Side-chain swaps in a minibinder against a PadR family regulator

The binder covered a surface made of short helices, neighbouring strands and loops, where arginines lay among aromatic and aliphatic side chains. That surface belonged to a DNA-binding PadR family transcriptional regulator from Catenuloplanes, and the 93-residue binder met it with its first two helices and a loop.

Target sequence: MNPIRVTPVVADVLAVFLRDPAAERYGLDLIRGSGHAGGTVYPILFRLRAGGWAEARWEDAGDRPARRRYRLTGDGIRTAVGGVA

Starting binder: DEEEEEELEDLIILYDNASEKLIEIIVKALAEKGADDEETINRVYNKIAGPFSDVLKDEKIDIKELKKVVKSLESIVEVAGGDKEKFKKLINQ

In silico complex, binder last:
């Protein structure tokens, strides 16, 4: 699979993750932190996950809705910082 | 207020879950047609989910509005799983 192209919009989403790569994010964090609507953020998140640059995990919440948390993988961090010129 | 904050958090989670299920269903359907390129995925997703995309961008989220959005997204996801002809018509535009 070809690497995701880091357009300005994709870069805005990646920047949210890079503020603290160890922190897991919700979709709302990405929407508000990037300044882009869900119609833009979710396709990008899907592509990041499909390319192995982001991953999601379920958090079991008992009686409340299960949460999905997102983070960049090691490859995703390297991609987000632009690798090396 | 605390109960409203928990309800809001739950609705945001449900919105996230439905949005991710929807993108997965769209990509699967487009892949079956050999049309799962990035541009087509983005166009179809935004055609379906675009009307609901701005609900979370507001600084103050209206719980009543978000509840309607979540119900709409979950209904679309259910149709995509149950009424394939209706869903195919939706994505073939």
């Amino acid at each position: 699979m070809n690497p995701i192209r880091v357009t300005p919009v994709v870069a805005d989403v990646l920047a949210v993750f890079l503020r603290d790569p160890a922190a897991e994010r919700y979709g709302l964090d990405l929407i508000r932190g990037s300044g882009h609507a869900g119609g833009t953020v979710y396709p990008i998140l899907f592509r990041l996950r499909a390319g192995g640059w982001a991953e999601a995990r379920w958090e079991d919440a008992g009686d409340r809705p299960a949460r999905r948390r997102y983070r960049l993988t090691g490859d995703g961090i390297r991609t987000a910082v632009g690798g090396v010129a | 207020d605390e109960e409203e904050e928990e309800e809001l958090e739950d609705l945001i989670i449900l919105y996230d879950n439905a949005s991710e299920k929807l993108i997965e269903i769209i990509v699967k359907a487009l892949a079956e047609k050999g049309a799962d390129d990035e541009e087509t995925i983005n166009r179809v997703y935004n055609k379906i989910a675009g009307p609901f995309s701005d609900v979370l961008k507001d600084e103050k989220i209206d719980i009543k509005e978000l509840k309607k959005v979540v119900k709409s997204l979950e209904s679309i996801v259910e149709v995509a799983g149950g009424d394939k002809e209706k869903f195919k018509k939706l994505i073939n535009q």

Every structure and every effect on binding described here was computed, and none was measured. Each round applied its swaps to the best design so far, called the reference.

Round 1 made I13Y and D16E in the first helix, and the variant was predicted to associate less readily than the reference. Binder Tyr13 spread onto target Trp58 and Ala66, while Glu16 traded a hydrogen bond to target Tyr70 for one to the Leu28 backbone. Binder Asn17 lost its bond to the target's Ala66 backbone. The larger ring may have crowded that loop, but neither swap was isolated. Both were dropped.

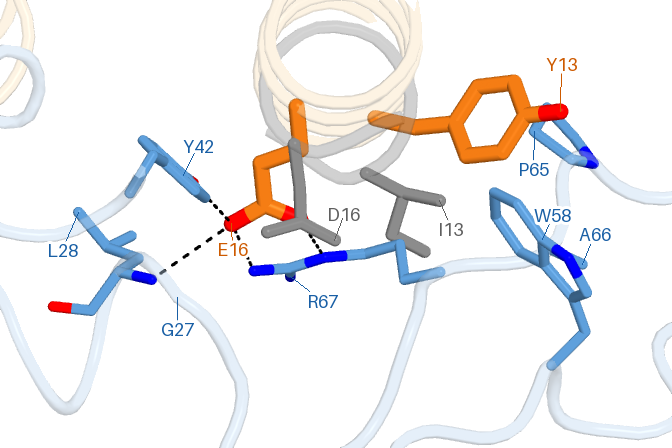
D16E and I13Y near target Leu28, Tyr42, Trp58 and Pro65, with old side chains gray, new ones orange and target residues blue. These views use one predicted model apiece and draw its polar contacts as dashes; the text counts only contacts that most of the models share.

Round 2 tried E20H in the first helix and E38D in the second, which left modelled binding about the same. Binder His20 replaced salt bridges to target Arg49 and Arg68 with hydrogen bonds and lost touch with Tyr42 and Tyr70. The shorter Asp38 still paired with target Arg47. Both arginine sites seemed to accept another polar partner, and the reference stayed.

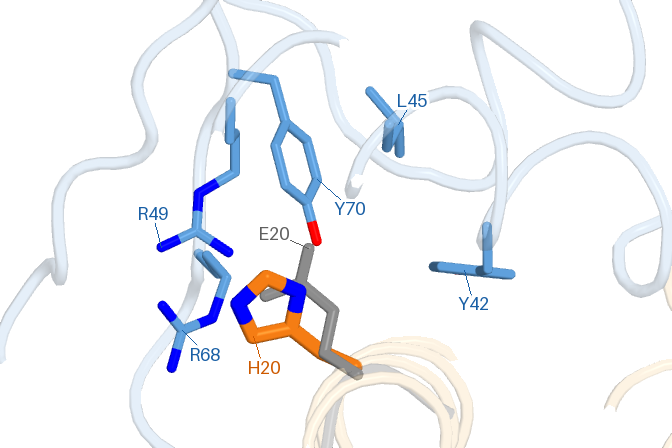
E20H beside target Tyr42, Arg49, Arg68 and Tyr70.

In round 3, with I13T in the first helix and K57L in the loop, predicted binding was stronger. Binder Thr13 lay against target Pro65 and Arg67, as isoleucine had. Leu57 kept the lysine's contacts with target His36 and Ala37 and added Ile31 and Gly35. A nonpolar side chain plausibly suited this patch better than a positive charge near so many arginines, although the credit was shared. This design became the reference.

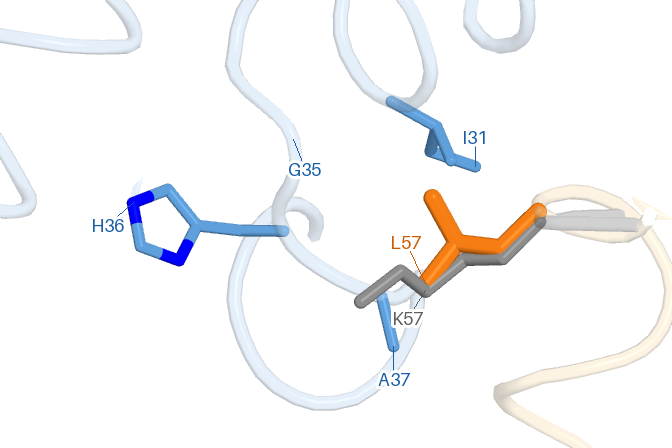
K57L against target Ile31, Gly35, His36 and Ala37.

Round 4 brought E6R to the first helix and Y45W to the second, and the binder's computed hold loosened. Binder Arg6 put a positive charge beside target Arg64. Trp45 made new hydrogen bonds to the backbone of target Gly38 and Gly39, but binder Asn46 lost its own bond to Gly39. Repulsion or the ring's bulk could have been responsible. Neither swap was kept.

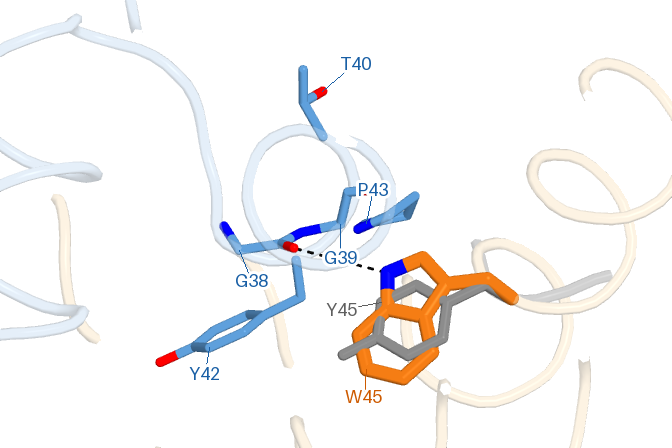
Y45W over target Gly38, Gly39, Tyr42 and Pro43.

Round 5 combined L14I and D16A in the first helix, a large step backward in predicted binding. Binder Ile14 still touched target Pro65. Ala16, however, could not make the aspartate's hydrogen bonds to target Tyr42 and Tyr70, and the binder's Glu20 and Tyr45 also came away from Tyr42. Removing the polar group with nothing in its place seemed the likelier cause. The pair was discarded.

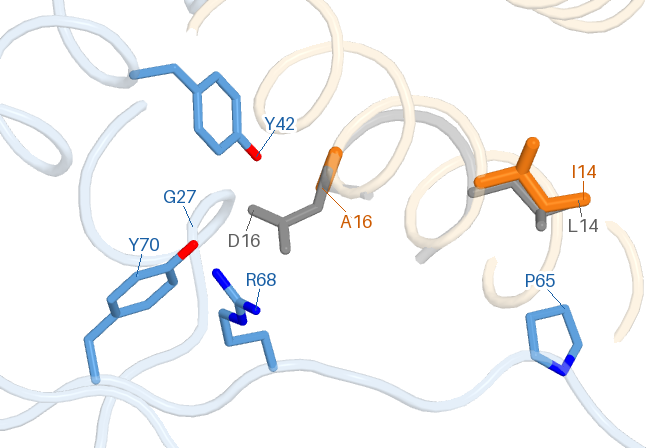
D16A and L14I near target Tyr42, Pro65 and Tyr70.

The round 6 variant carried I23D, E38I and N46L across both helices and was predicted to associate far less readily. It had no reliable placement, so only the old contacts offered clues. Binder Ile23 had rested on target Pro43 and Phe46, an unpromising place for a charge. Glu38 had paired with target Arg47 and Asn46 had bonded to the Gly39 backbone, roles that aliphatic side chains cannot fill. The reference stood.

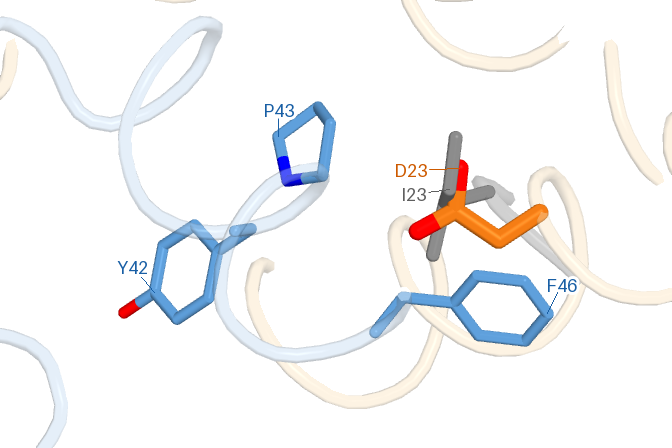
I23D beside target Tyr42, Pro43 and Phe46.

Round 7 put N17V in the first helix and Y45Q and D54M in the second, leaving the modelled binder far worse at binding. Again its position was uncertain. Binder Asn17 had touched target Trp58 and bonded to the Ala66 backbone, Tyr45 had covered target Gly39, Tyr42 and Pro43, and Asp54 had only grazed Ala37. Losing the hydrogen bond or the ring may have mattered most. None was carried forward.

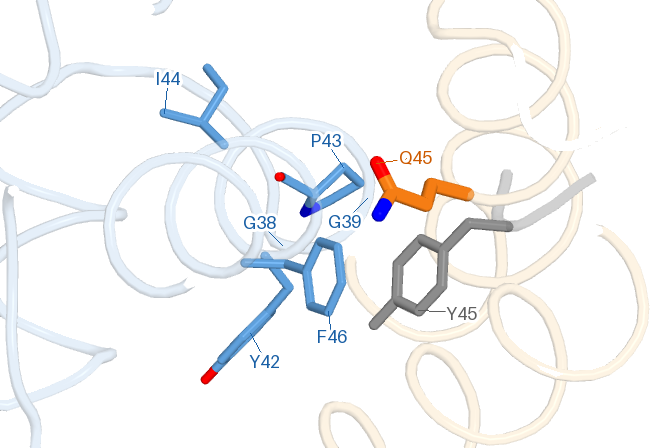
Y45Q, laid onto the reference pose, near target Gly39, Tyr42 and Pro43.

In round 8, with S19N and E24T in the first helix, predicted binding was about equal to the reference's. Binder Asn19 sat on target Tyr42 as serine had, and Thr24 only brushed Phe46, which glutamate had leaned on. These positions appeared tolerant of modest polar changes. The reference was retained.

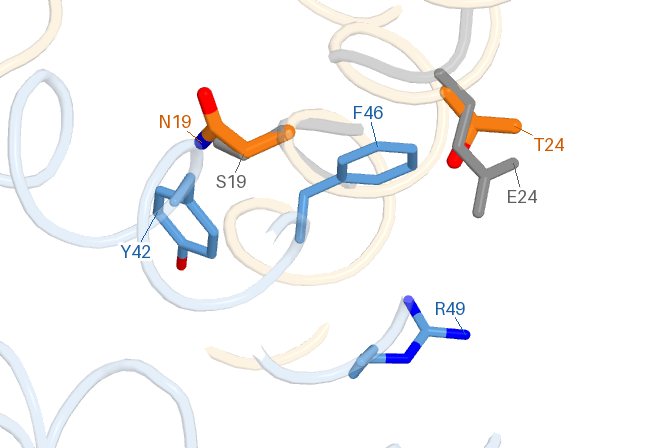
E24T and S19N near target Tyr42, Phe46 and Arg49.

Round 9 placed D10Y and I12V in the first helix, and the computed hold weakened. Binder Tyr10 kept contact with target Pro65 but gave up the aspartate's salt bridge to Arg64, while the smaller Val12 still reached Leu28. Binder Glu9 gained a bridge to target Arg67, apparently too little compensation. Both swaps were set aside.

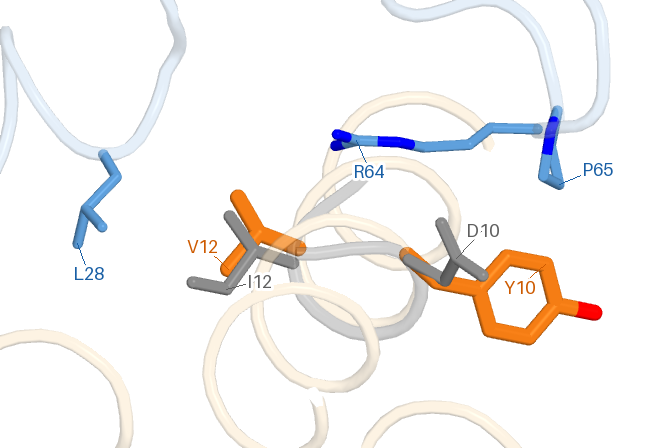
D10Y and I12V near target Leu28, Arg64 and Pro65.

Round 10 joined I12V and Y15R in the first helix with D58S in the loop, a step backward in predicted binding. The binder shifted on the target. Its Val12 hardly reached target Leu28, Arg15 abandoned the tyrosine's contact with Tyr42, and Ser58 lost a backbone hydrogen bond to Arg32. Binder Asp16 also lost its bonds to target Tyr42 and Tyr70. The added positive charge may have contributed, and the variant was dropped.

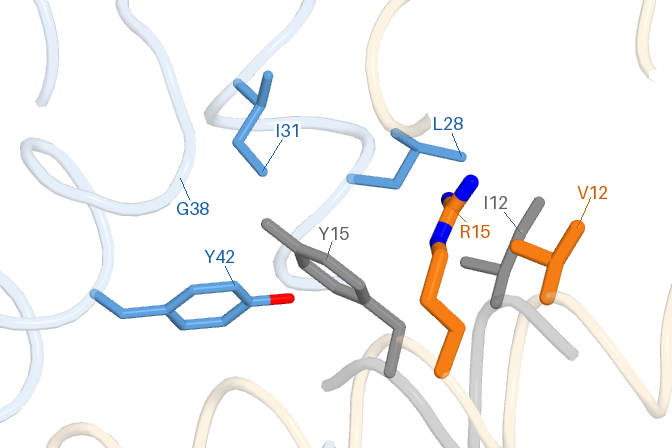
Y15R and I12V near target Leu28, Ile31 and Tyr42.

In round 11, the variant with D10P in the first helix and L56S in the loop was expected to associate far less readily. No dependable binding position emerged. Proline removed the acid facing target Arg64 and may have distorted the helix. Serine removed the leucine that had covered target Leu28 and Ile31. Either loss could have sufficed, and neither swap was kept.

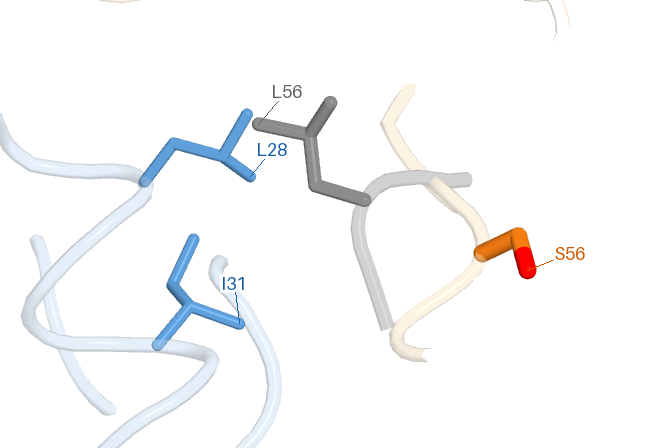
L56S beside target Leu28 and Ile31.

Round 12 paired D16E with I23M in the first helix, which left the modelled binder better at binding. Binder Glu16 left target Tyr42 and Tyr70 to lie on Gly27, bond to the Leu28 backbone and form a salt bridge with Arg67. The flexible Met23 added target Tyr42 to its contacts with Pro43 and Phe46. In round 1, beside Tyr13, Glu16 had made no such bridge, so its value probably depended on its neighbours. Both swaps entered the reference.

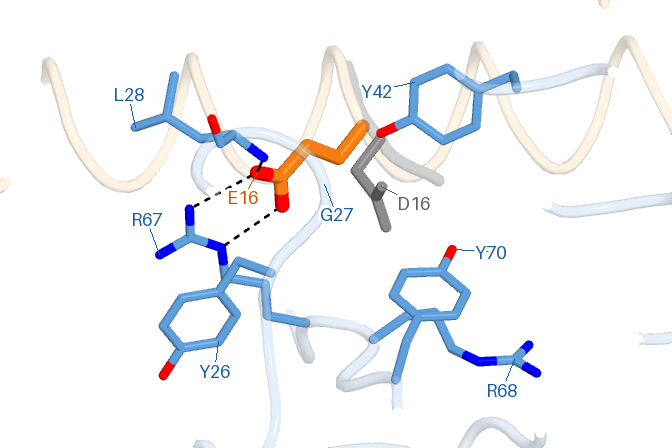
D16E among target Gly27, Leu28, Tyr42, Arg67 and Tyr70.

In round 13, with E20D in the first helix and L56I in the loop, predicted binding was far weaker. Binder Asp20 kept its salt bridges to target Arg49 and Arg68 but lost the bond to Tyr70, as His20 had without apparent cost. Ile56 kept the leucine's contacts, although binder Ser53 lost its backbone bond to target Gly38 and Leu57 left His36. These small changes did not explain so large a drop. The reference stayed.

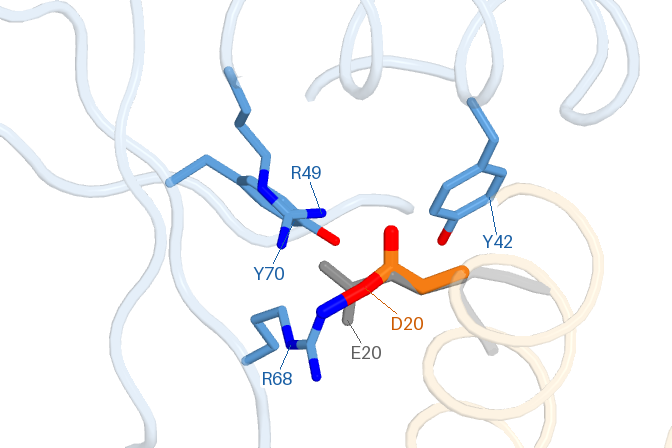
E20D beside target Arg49, Arg68 and Tyr70.

Round 14 made N42D, Y45F and A49M in the second helix, and the computed hold tightened. Binder Asn42 had only skimmed target Pro43, whereas Asp42 formed a salt bridge with Arg47. Phe45 covered target Gly39, Tyr42 and Pro43 without needing the hydroxyl, and Met49 came lightly against Gly39. The new charge pair was a plausible source of the gain, though it was not tested alone. All three were carried forward.

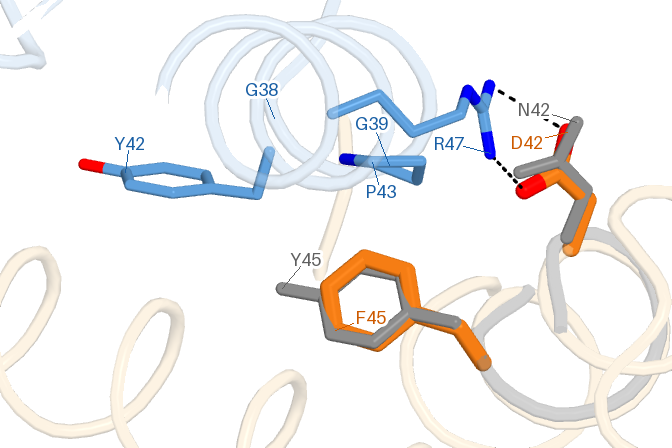
Y45F and N42D near target Gly39, Tyr42, Pro43 and Arg47.

Round 15 combined E6R and I12N in the first helix with N46K in the second, a large step backward in predicted binding. Binder Arg6 turned a salt bridge with target Arg64 into a meeting of like charges, and Asn12 set a polar amide against Leu28. Lys46 lost the bond to the target's Gly39 backbone, and binder Glu16 lost its bridge to Arg67. The swaps were rejected.

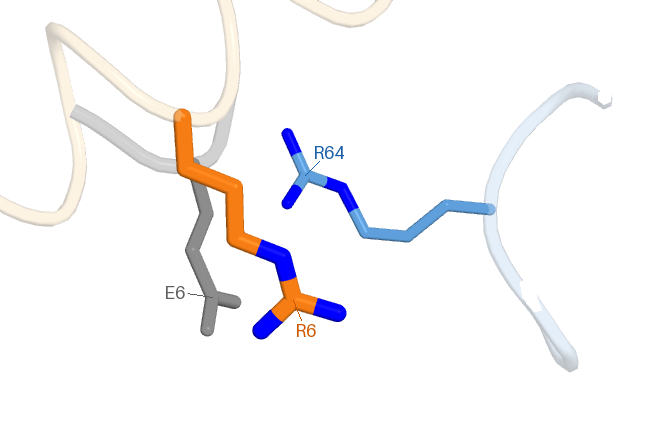
E6R beside target Arg64.

Round 16 tried E6R and I12N alone, and this variant was also predicted to associate far less readily. Binder Arg6 again faced target Arg64, Asn12 lay on Leu28, and the Glu16 bridge to Arg67 disappeared. Even the unchanged binder Asn46 lost its bond to target Gly39. N46K was therefore not needed for a large drop, though the charge reversal and the polar swap remained unseparated. The reference was unchanged.

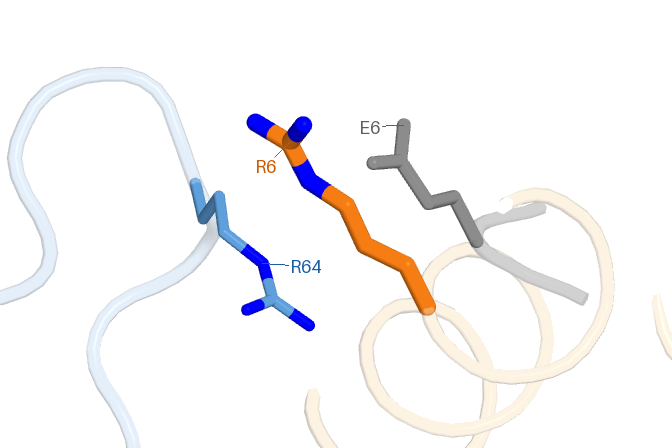
The E6R side chain and target Arg64.

The best design was that of round 14, carrying I13T, D16E, I23M, N42D, Y45F, A49M and K57L. It was predicted to bind far better than the start, with a confidently modelled interface.

Final binder: DEEEEEELEDLITLYENASEKLMEIIVKALAEKGADDEETIDRVFNKIMGPFSDVLLDEKIDIKELKKVVKSLESIVEVAGGDKEKFKKLINQ

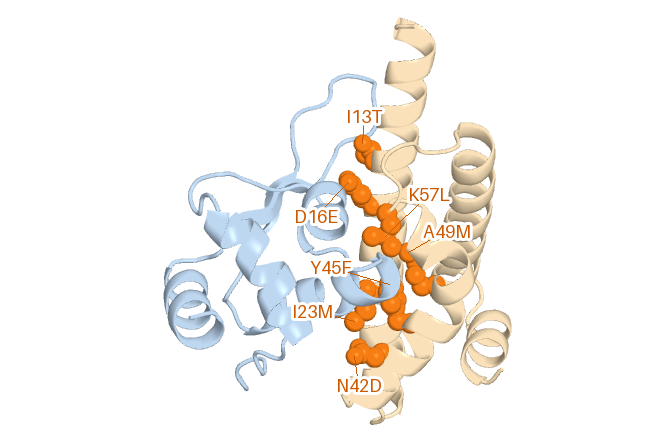
The final complex, with the target pale blue, the binder pale orange and side chains that differ from the start as orange spheres.

The predictions favored acids facing the target's arginines: binder positions 6, 9 and 10 at Arg64, Glu16 at Arg67, Glu20 at Arg49 and Arg68, and positions 38 and 42 at Arg47. They favored nonpolar cover between these sites, with binder Ile12, Leu56 and Leu57 around target Leu28 and Ile31, Met23 on Pro43 and Phe46, and Phe45 over Gly39, Tyr42 and Pro43. The best design also kept a small residue at 13, and backbone hydrogen bonds to the target from binder Asn17, Asn46 and Ser53.

Because swaps came in groups, the warnings were less certain individually. The predictions disfavored designs that added positive charge at binder position 6 or 15, removed the acid at 10 or 16, made 12, 23, 45 or 56 strongly polar, or enlarged 13 or 45. Even conservative swaps at 20 and 56, taken together, carried a large predicted cost.